# Shaping a Minibinder Against Rubrerythrin

How does a small protein grip a surface that is both oily and charged? This site on rubrerythrin from a Chloroflexia bacterium mixes hydrophobic side chains with acidic and basic ones, spread over helices and loops. A binder has to cover the first kind without stranding the second away from water.

Target sequence: MNNDDIDFSVSDVEYNVITTLSSLLQSEEVLAKYADDADEEGNAELAGMFRSLRGHNQQHALELRNALCRMIEQNP

Starting binder, 81 residues: PSEEILEEFRELVKKIAKKINVPIGYLLQDIAEEALEAGKATKSAMINIFKLFVPVLKPEVSKKDYEELKKEIEEFIRKIL

Computed backbone of the complex, before any changes:
Amino acid sequence: MNNDDIDFSVSDVEYNVITTLSSLLQSEEVLAKYADDADEEGNAELAGMFRSLRGHNQQHALELRNALCRMIEQNP
Amino acid sequence: PSEEILEEFRELVKKIAKKINVPIGYLLQDIAEEALEAGKATKSAMINIFKLFVPVLKPEVSKKDYEELKKEIEEFIRKIL
């Protein structure tokens, strides 16, 4: 790679972290909607399951965010 | 990095995050702001943040906008190298 053609490549692991994190973040709004839809249908059991999954995804997103911060602090 | 460089970094990150307008972009902006506030926006950190933006940016904007933003990122990185 030359100075005029800066290397923007990330490792497979870095790519996998960012793409997984993106999916988890996107899932928060989707699962909230799915839980609301289940409540509207009177299915409290499924509404609870979607909210539990949403909470799980939020927890894992926080963990991956911390990993991302560590990767950012490393040498490029 | 000088205060001018840090402000340029902040403004470019903000521009990119708003352009792609998806949660992962805003999360990267939040991480960048956190680094700036903590005095941890080193040359290395700024480069790594932009590297992570590129795979997110490419599928979210037009080819023209992608090329323009990538060029802005390249110009900024050359300035701090």

No experiment stands behind the structures or outcomes here; all are predictions.

In the starting model, the binder's helix 2 lies against target L21, L25 and R65. Helix 3 reaches from target I72 to Y15, and helix 4 meets the loop carrying target I6 and F8. Each round makes replacements in the current lead, initially the starting binder, and is compared with it.

## Round 1: Positions 27 and 31

Problem: What does L27->Y/I31->L do to the binder's helix 2?

Solution: The modelled interface deteriorates sharply. Y27 keeps leucine's contacts and adds a hydrogen bond to target R65, while L31 trades target C69 for L68. These contacts do not explain the setback, and the starting binder stays.

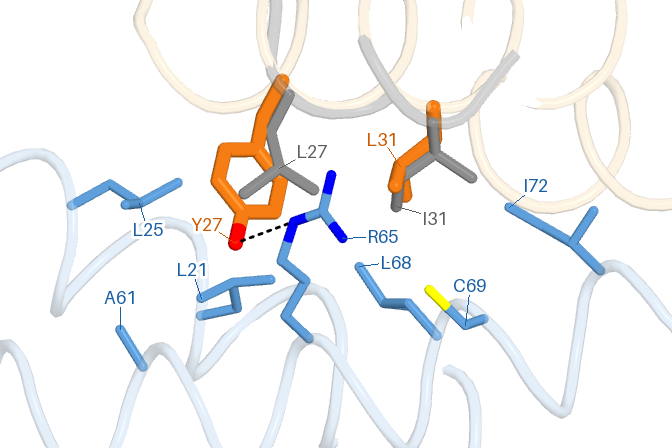
L27->Y/I31->L near target L21, L25, R65 and C69, with old side chains gray, new ones orange and target residues blue. Each close-up shows one of several predicted models, with close polar atoms joined by dashes; some don't hold up in repeat predictions, and the text doesn't count them.

## Round 2: Positions 24 and 49

Problem: How does I24->P/I49->L, in helices 2 and 3, fare?

Solution: The modelled interface deteriorates badly. Binder I24 touches target I18, L21, S22 and L25, but proline retains only S22. L49 still meets target I72. Proline lacks a backbone NH and may distort the helix, though the pair is not tested separately.

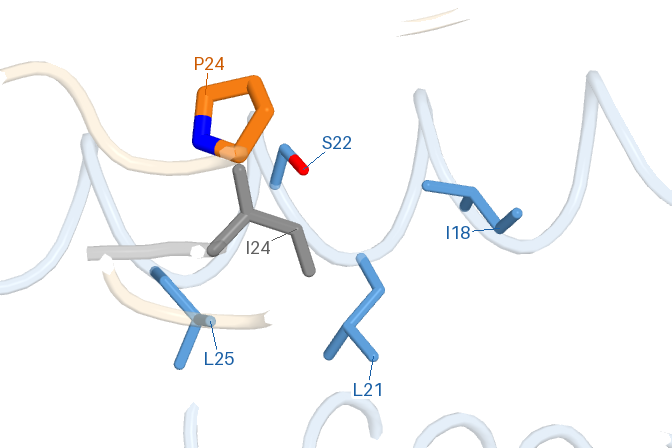
I24->P beside target I18, L21, S22 and L25.

## Round 3: Positions 27 and 52

Problem: What happens when two leucines turn more polar in L27->E/L52->Y?

Solution: The modelled interface improves, and this becomes the current lead. E27 gives up target L21 but forms a salt bridge with R65. Y52 keeps leucine's contacts with target L68 and I72, extends to V10, E14, I18 and M71, and hydrogen-bonds to E14 and N75. A ring tipped with a hydroxyl plausibly suits this oily patch with a polar rim, although either replacement could drive the gain.

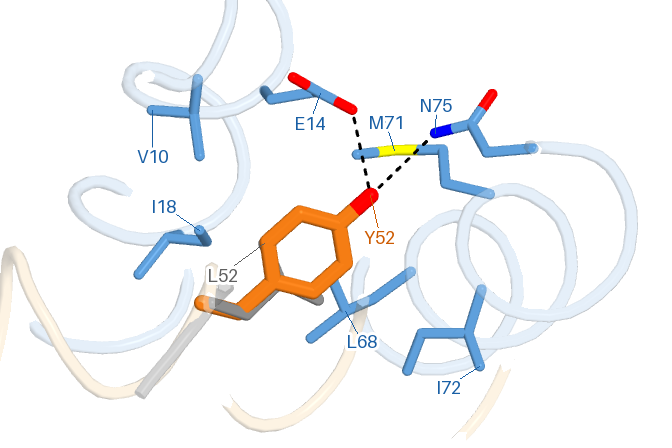
L52->Y among target V10, E14, I18, L68, M71, I72 and N75.

## Round 4: Positions 24 and 31

Problem: How does helix 2 respond to I24->L/I31->W?

Solution: The modelled interface deteriorates severely, leaving no reliable placement for the binder. In the current lead, I24 rests on target L21 and S22, and I31 on R65 and C69. Tryptophan may be too bulky here, but new contacts cannot be read.

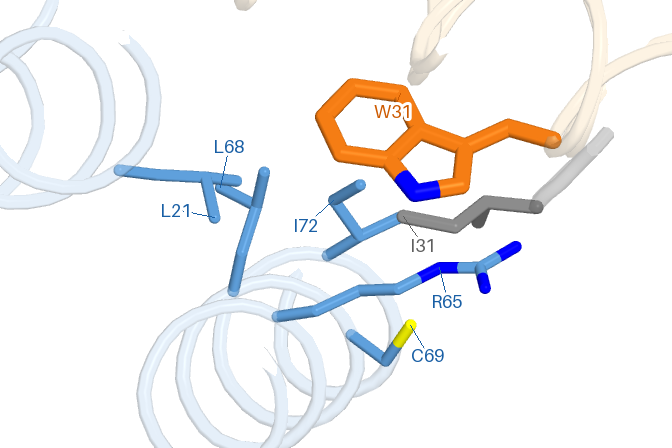
I31->W near target R65, L68, C69 and I72.

## Round 5: Positions 24 and 28

Problem: And if the pair is I24->L/L28->F?

Solution: Again the modelled interface deteriorates sharply, and the binding geometry is uncertain. Binder L28 only grazes target L68 in the current lead. The shared L24 casts suspicion on losing isoleucine's shape, but both rounds also introduce a large ring.

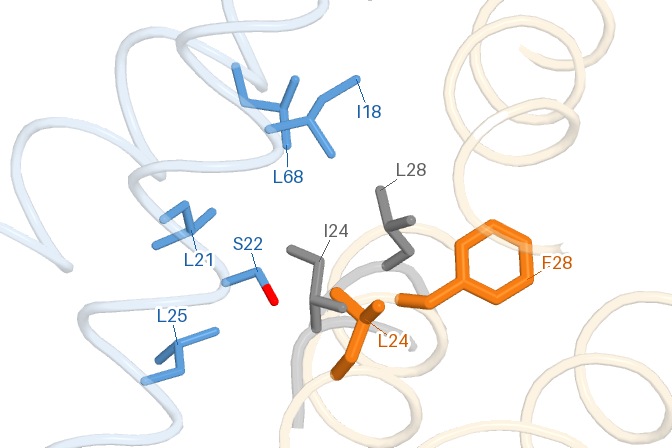
I24->L/L28->F laid onto the earlier pose, near target I18, L21, S22 and L68.

## Round 6: Positions 23 and 48

Problem: What comes of P23->K/N48->L, in helices 2 and 3?

Solution: The modelled interface deteriorates steeply. K23 keeps target L25 and exchanges Q26 for E28 and E29. Binder N48 hydrogen-bonds to the backbone of target I72 and N75; leucine touches both residues, but its side chain cannot make those bonds. That loss may matter, as may the disappearance of Y52's bond to target N75.

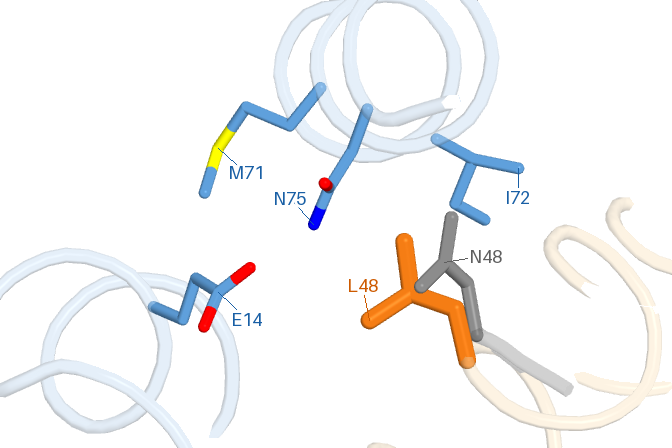
N48->L beside target M71, I72 and N75.

## Round 7: Positions 45 and 59

Problem: Where does A45->V/P59->E, both in helix 3, take the design?

Solution: The modelled interface improves, so both replacements enter the current lead. Binder A45 hardly reaches target I72, whereas valine sits against it, plausibly filling a small hydrophobic gap. Position 59 has no consistent target contact before or after, but an indirect contribution remains possible.

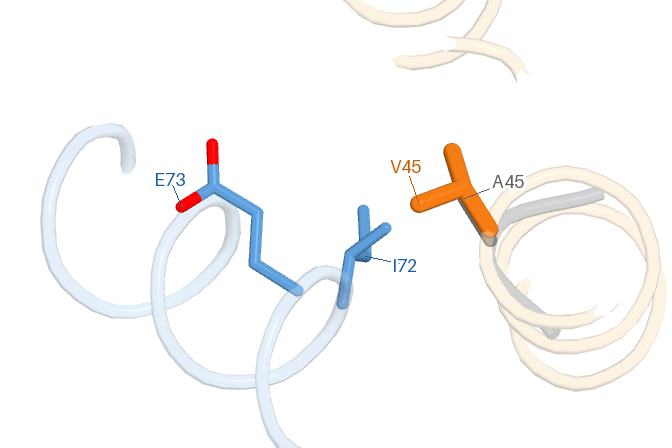
A45->V next to target I72 and E73.

## Round 8: Positions 48 and 74

Problem: What is the effect of N48->Q/E74->L, in helices 3 and 4?

Solution: The modelled interface deteriorates drastically, with no dependable pose. Glutamine keeps the amide of binder N48 but lengthens its reach, perhaps misaligning it with the target backbone. Removing E74, which lies against target I6 and F8, could also be responsible.

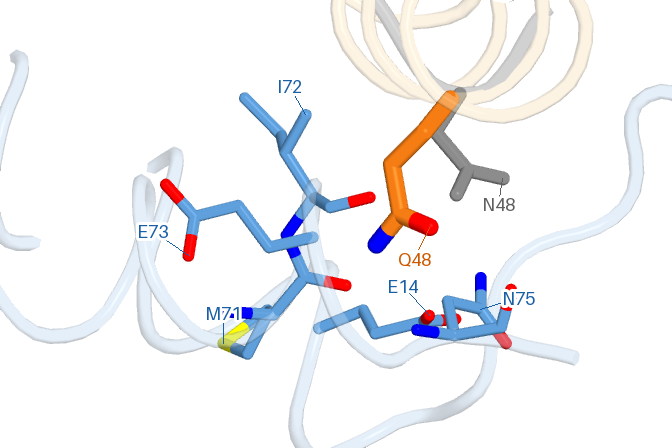
N48->Q laid onto the earlier pose, near target I72 and N75.

## Round 9: Positions 24 and 34

Problem: How does I24->W/E34->Q play out on helix 2?

Solution: A large deterioration of the modelled interface follows. W24 adds target I18 and L68 to isoleucine's contacts, while Q34 turns a salt bridge with target R65 into a neutral hydrogen bond. Binder D30 now pairs with R65, and binder K40 with target E73, yet the additions do not rescue the design.

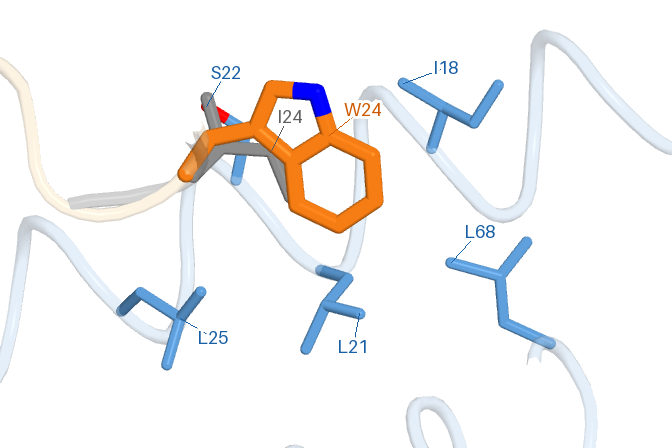
I24->W among target I18, L21, S22 and L68.

## Round 10: Positions 45 and 56

Problem: What do the longer side chains of V45->K/V56->F bring to helix 3?

Solution: The modelled interface deteriorates heavily, and the binder shifts position. K45 loses valine's contact with target I72. Position 56, previously just brushing target I18, now meets V30. Either charge beside a hydrophobic patch or the added ring could cause the move.

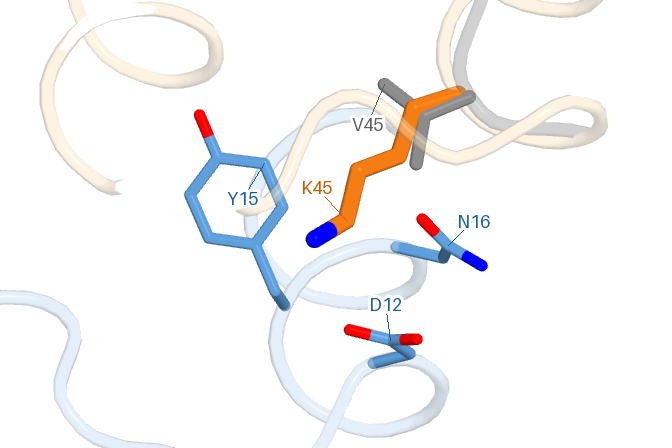
V45->K with the old binder laid onto the new pose, near target D12, Y15 and N16.

## Round 11: Positions 27 and 51

Problem: What follows from E27->I/K51->R, in helices 2 and 3?

Solution: The modelled interface deteriorates by a wide margin. I27 keeps target L25 but loses R65, salt bridge included. R51 stays on target F8 and adds a hydrogen bond to the S9 backbone. The lost charge pair is the likelier cause, though it is not isolated.

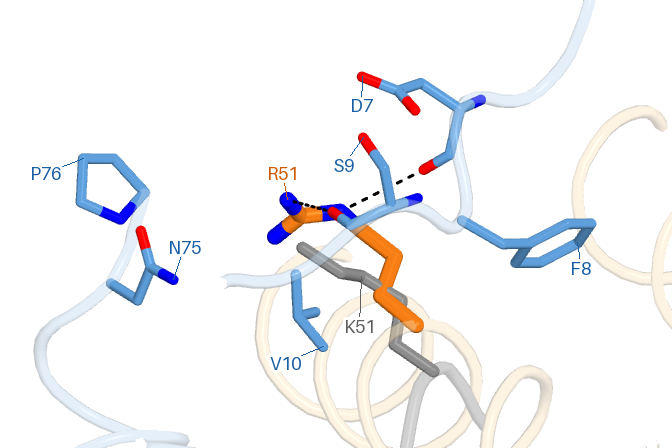
K51->R beside target F8 and S9.

## Round 12: Positions 31 and 55

Problem: What if one side chain shrinks and another grows, as in I31->V/P55->F?

Solution: The modelled interface is essentially unchanged, and the current lead stays. V31 keeps target R65 and C69 but loses L68. F55 extends proline's contact with target Y15 to V10, I18 and T19, while binder Y52 loses M71. Gains and losses may cancel.

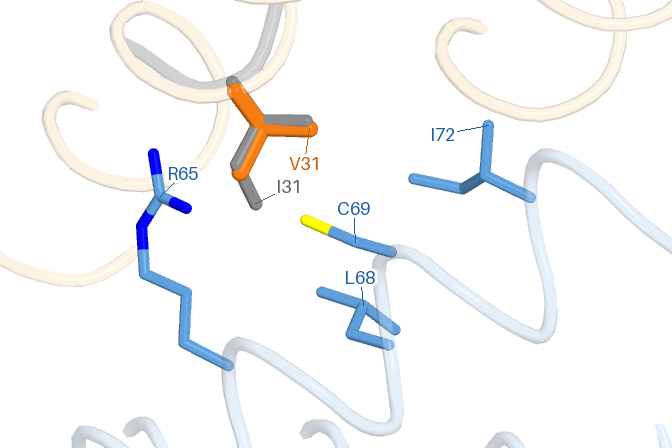
I31->V near target R65, L68 and C69.

## Round 13: Positions 48 and 51

Problem: How does helix 3 take N48->Y/K51->A?

Solution: The modelled interface deteriorates severely, and the binder cannot be placed with confidence. The pair removes N48's amide from the target backbone and K51's long chain from target F8. Every substitute tried for N48 fares badly, though always alongside another replacement.

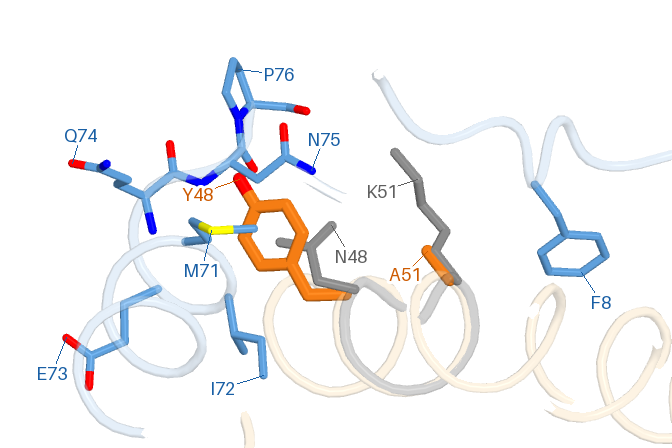
N48->Y/K51->A laid onto the earlier pose, near target F8, I72 and N75.

## Round 14: Positions 34 and 54

Problem: What does E34->P/V54->I change in helices 2 and 3?

Solution: The modelled interface deteriorates sharply. I54 touches target F8 just as valine does, but P34 loses the salt bridge to target R65 and has no lasting contact. The missing charge is a plausible cause, perhaps compounded by proline straining the helix.

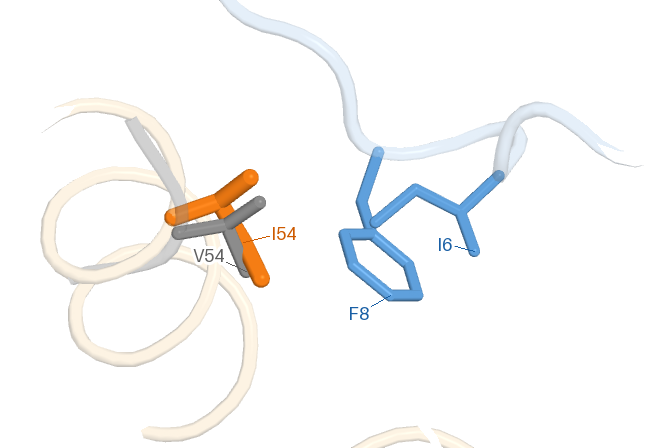
V54->I beside target I6 and F8.

## Round 15: Positions 34 and 73

Problem: How about E34->L/I73->F, in helices 2 and 4?

Solution: Here the modelled interface deteriorates greatly. L34 only skims target R65, so a helix-friendly residue fails here too, suggesting that the charge matters. F73 still meets target F8, but may crowd its neighbours: binder E74 loses target I6, and binder I77 loses F8.

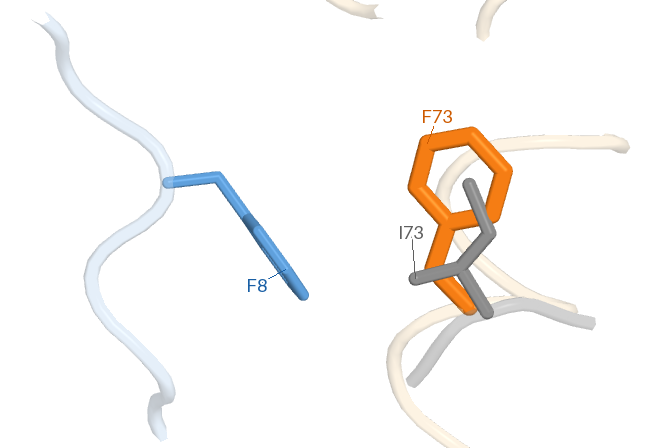
I73->F against target F8.

## Round 16: Positions 31 and 55

Problem: What is the result of I31->V/P55->N?

Solution: The modelled interface holds about level, so neither replacement is kept. V31 again loses target L68. N55 leaves target Y15, touches V10 and hydrogen-bonds to the F8 backbone. Alongside V31, position 55 appears to accept both aromatic and polar side chains.

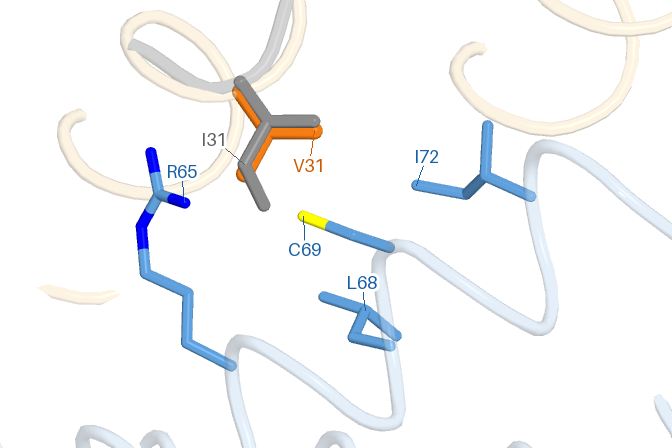
I31->V near target R65, L68 and C69.

## Round 17: Positions 45 and 52

Problem: What happens when V45->F/Y52->L moves a ring along helix 3?

Solution: The modelled interface deteriorates, though less than in earlier setbacks. L52 retains target I18, L68 and I72 but loses V10, M71 and the hydrogen bond to E14. F45 stays on target I72, while binder N48 and I49 no longer nestle against it. Both the missing tyrosine and crowding by phenylalanine may contribute.

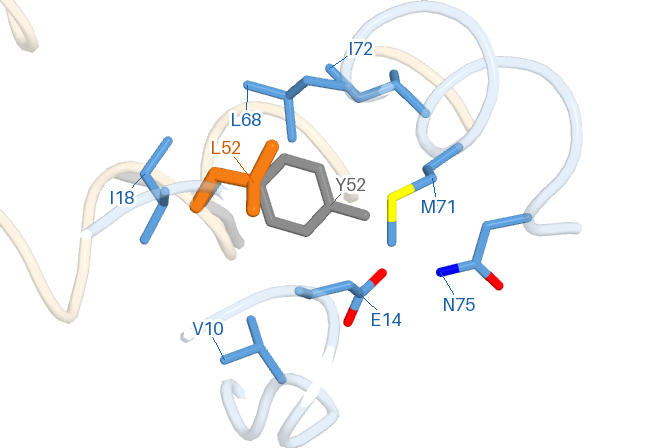
Y52->L among target V10, E14, I18, L68, M71 and I72.

## Round 18: Positions 51 and 73

Problem: How does trimming helices 3 and 4 with K51->S/I73->V turn out?

Solution: The modelled interface deteriorates drastically, and no trustworthy pose emerges. Binder K51 and I73 both rest on target F8 in the current lead, so shortening them may leave that ring poorly covered.

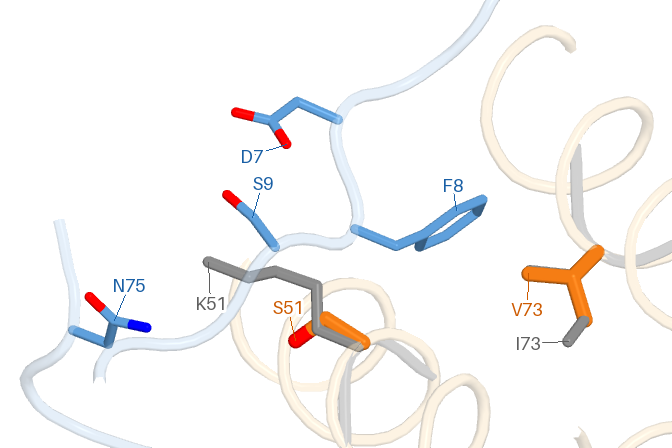
K51->S/I73->V laid onto the earlier pose, around target F8.

## What this target wants

The best design is the round 7 lead, carrying L27->E/A45->V/L52->Y/P59->E. Its modelled interface is confidently placed and improves greatly on the start.

Final binder: PSEEILEEFRELVKKIAKKINVPIGYELQDIAEEALEAGKATKSVMINIFKYFVPVLKEEVSKKDYEELKKEIEEFIRKIL

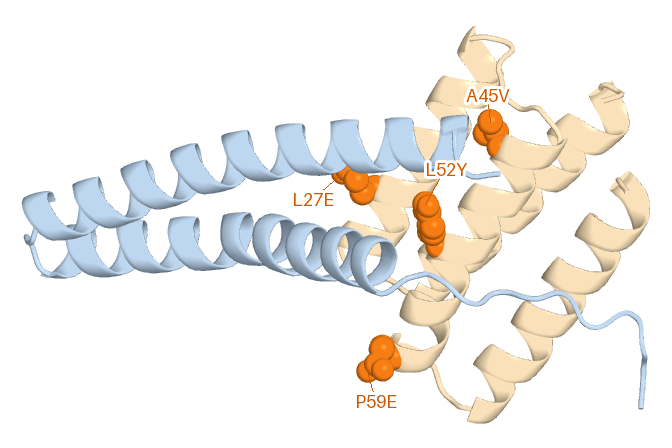
The final complex, with the target pale blue, the binder pale orange and side chains that differ from the start as orange spheres.

Because replacements come in pairs, preferences at single positions are inferences. The predictions favor glutamates at binder positions 27 and 34, pairing with target R65. They favor tyrosine at 52, covering the patch around target I18, L68 and I72 while bonding to E14. Near target I72, they prefer a compact valine at 45 and an asparagine at 48 to engage the backbone.

Elsewhere, they favor keeping isoleucine at binder position 24, isoleucine or valine at 31, and the cradle around target F8 formed by binder K51, V54, K70, I73, E74 and I77. Position 55 looks adaptable.

The predictions argue against neutralizing either glutamate beside target R65, replacing binder N48, trimming the F8 cradle, adding proline to helix 2, or putting large rings at binder positions 24, 31, 45 or 73.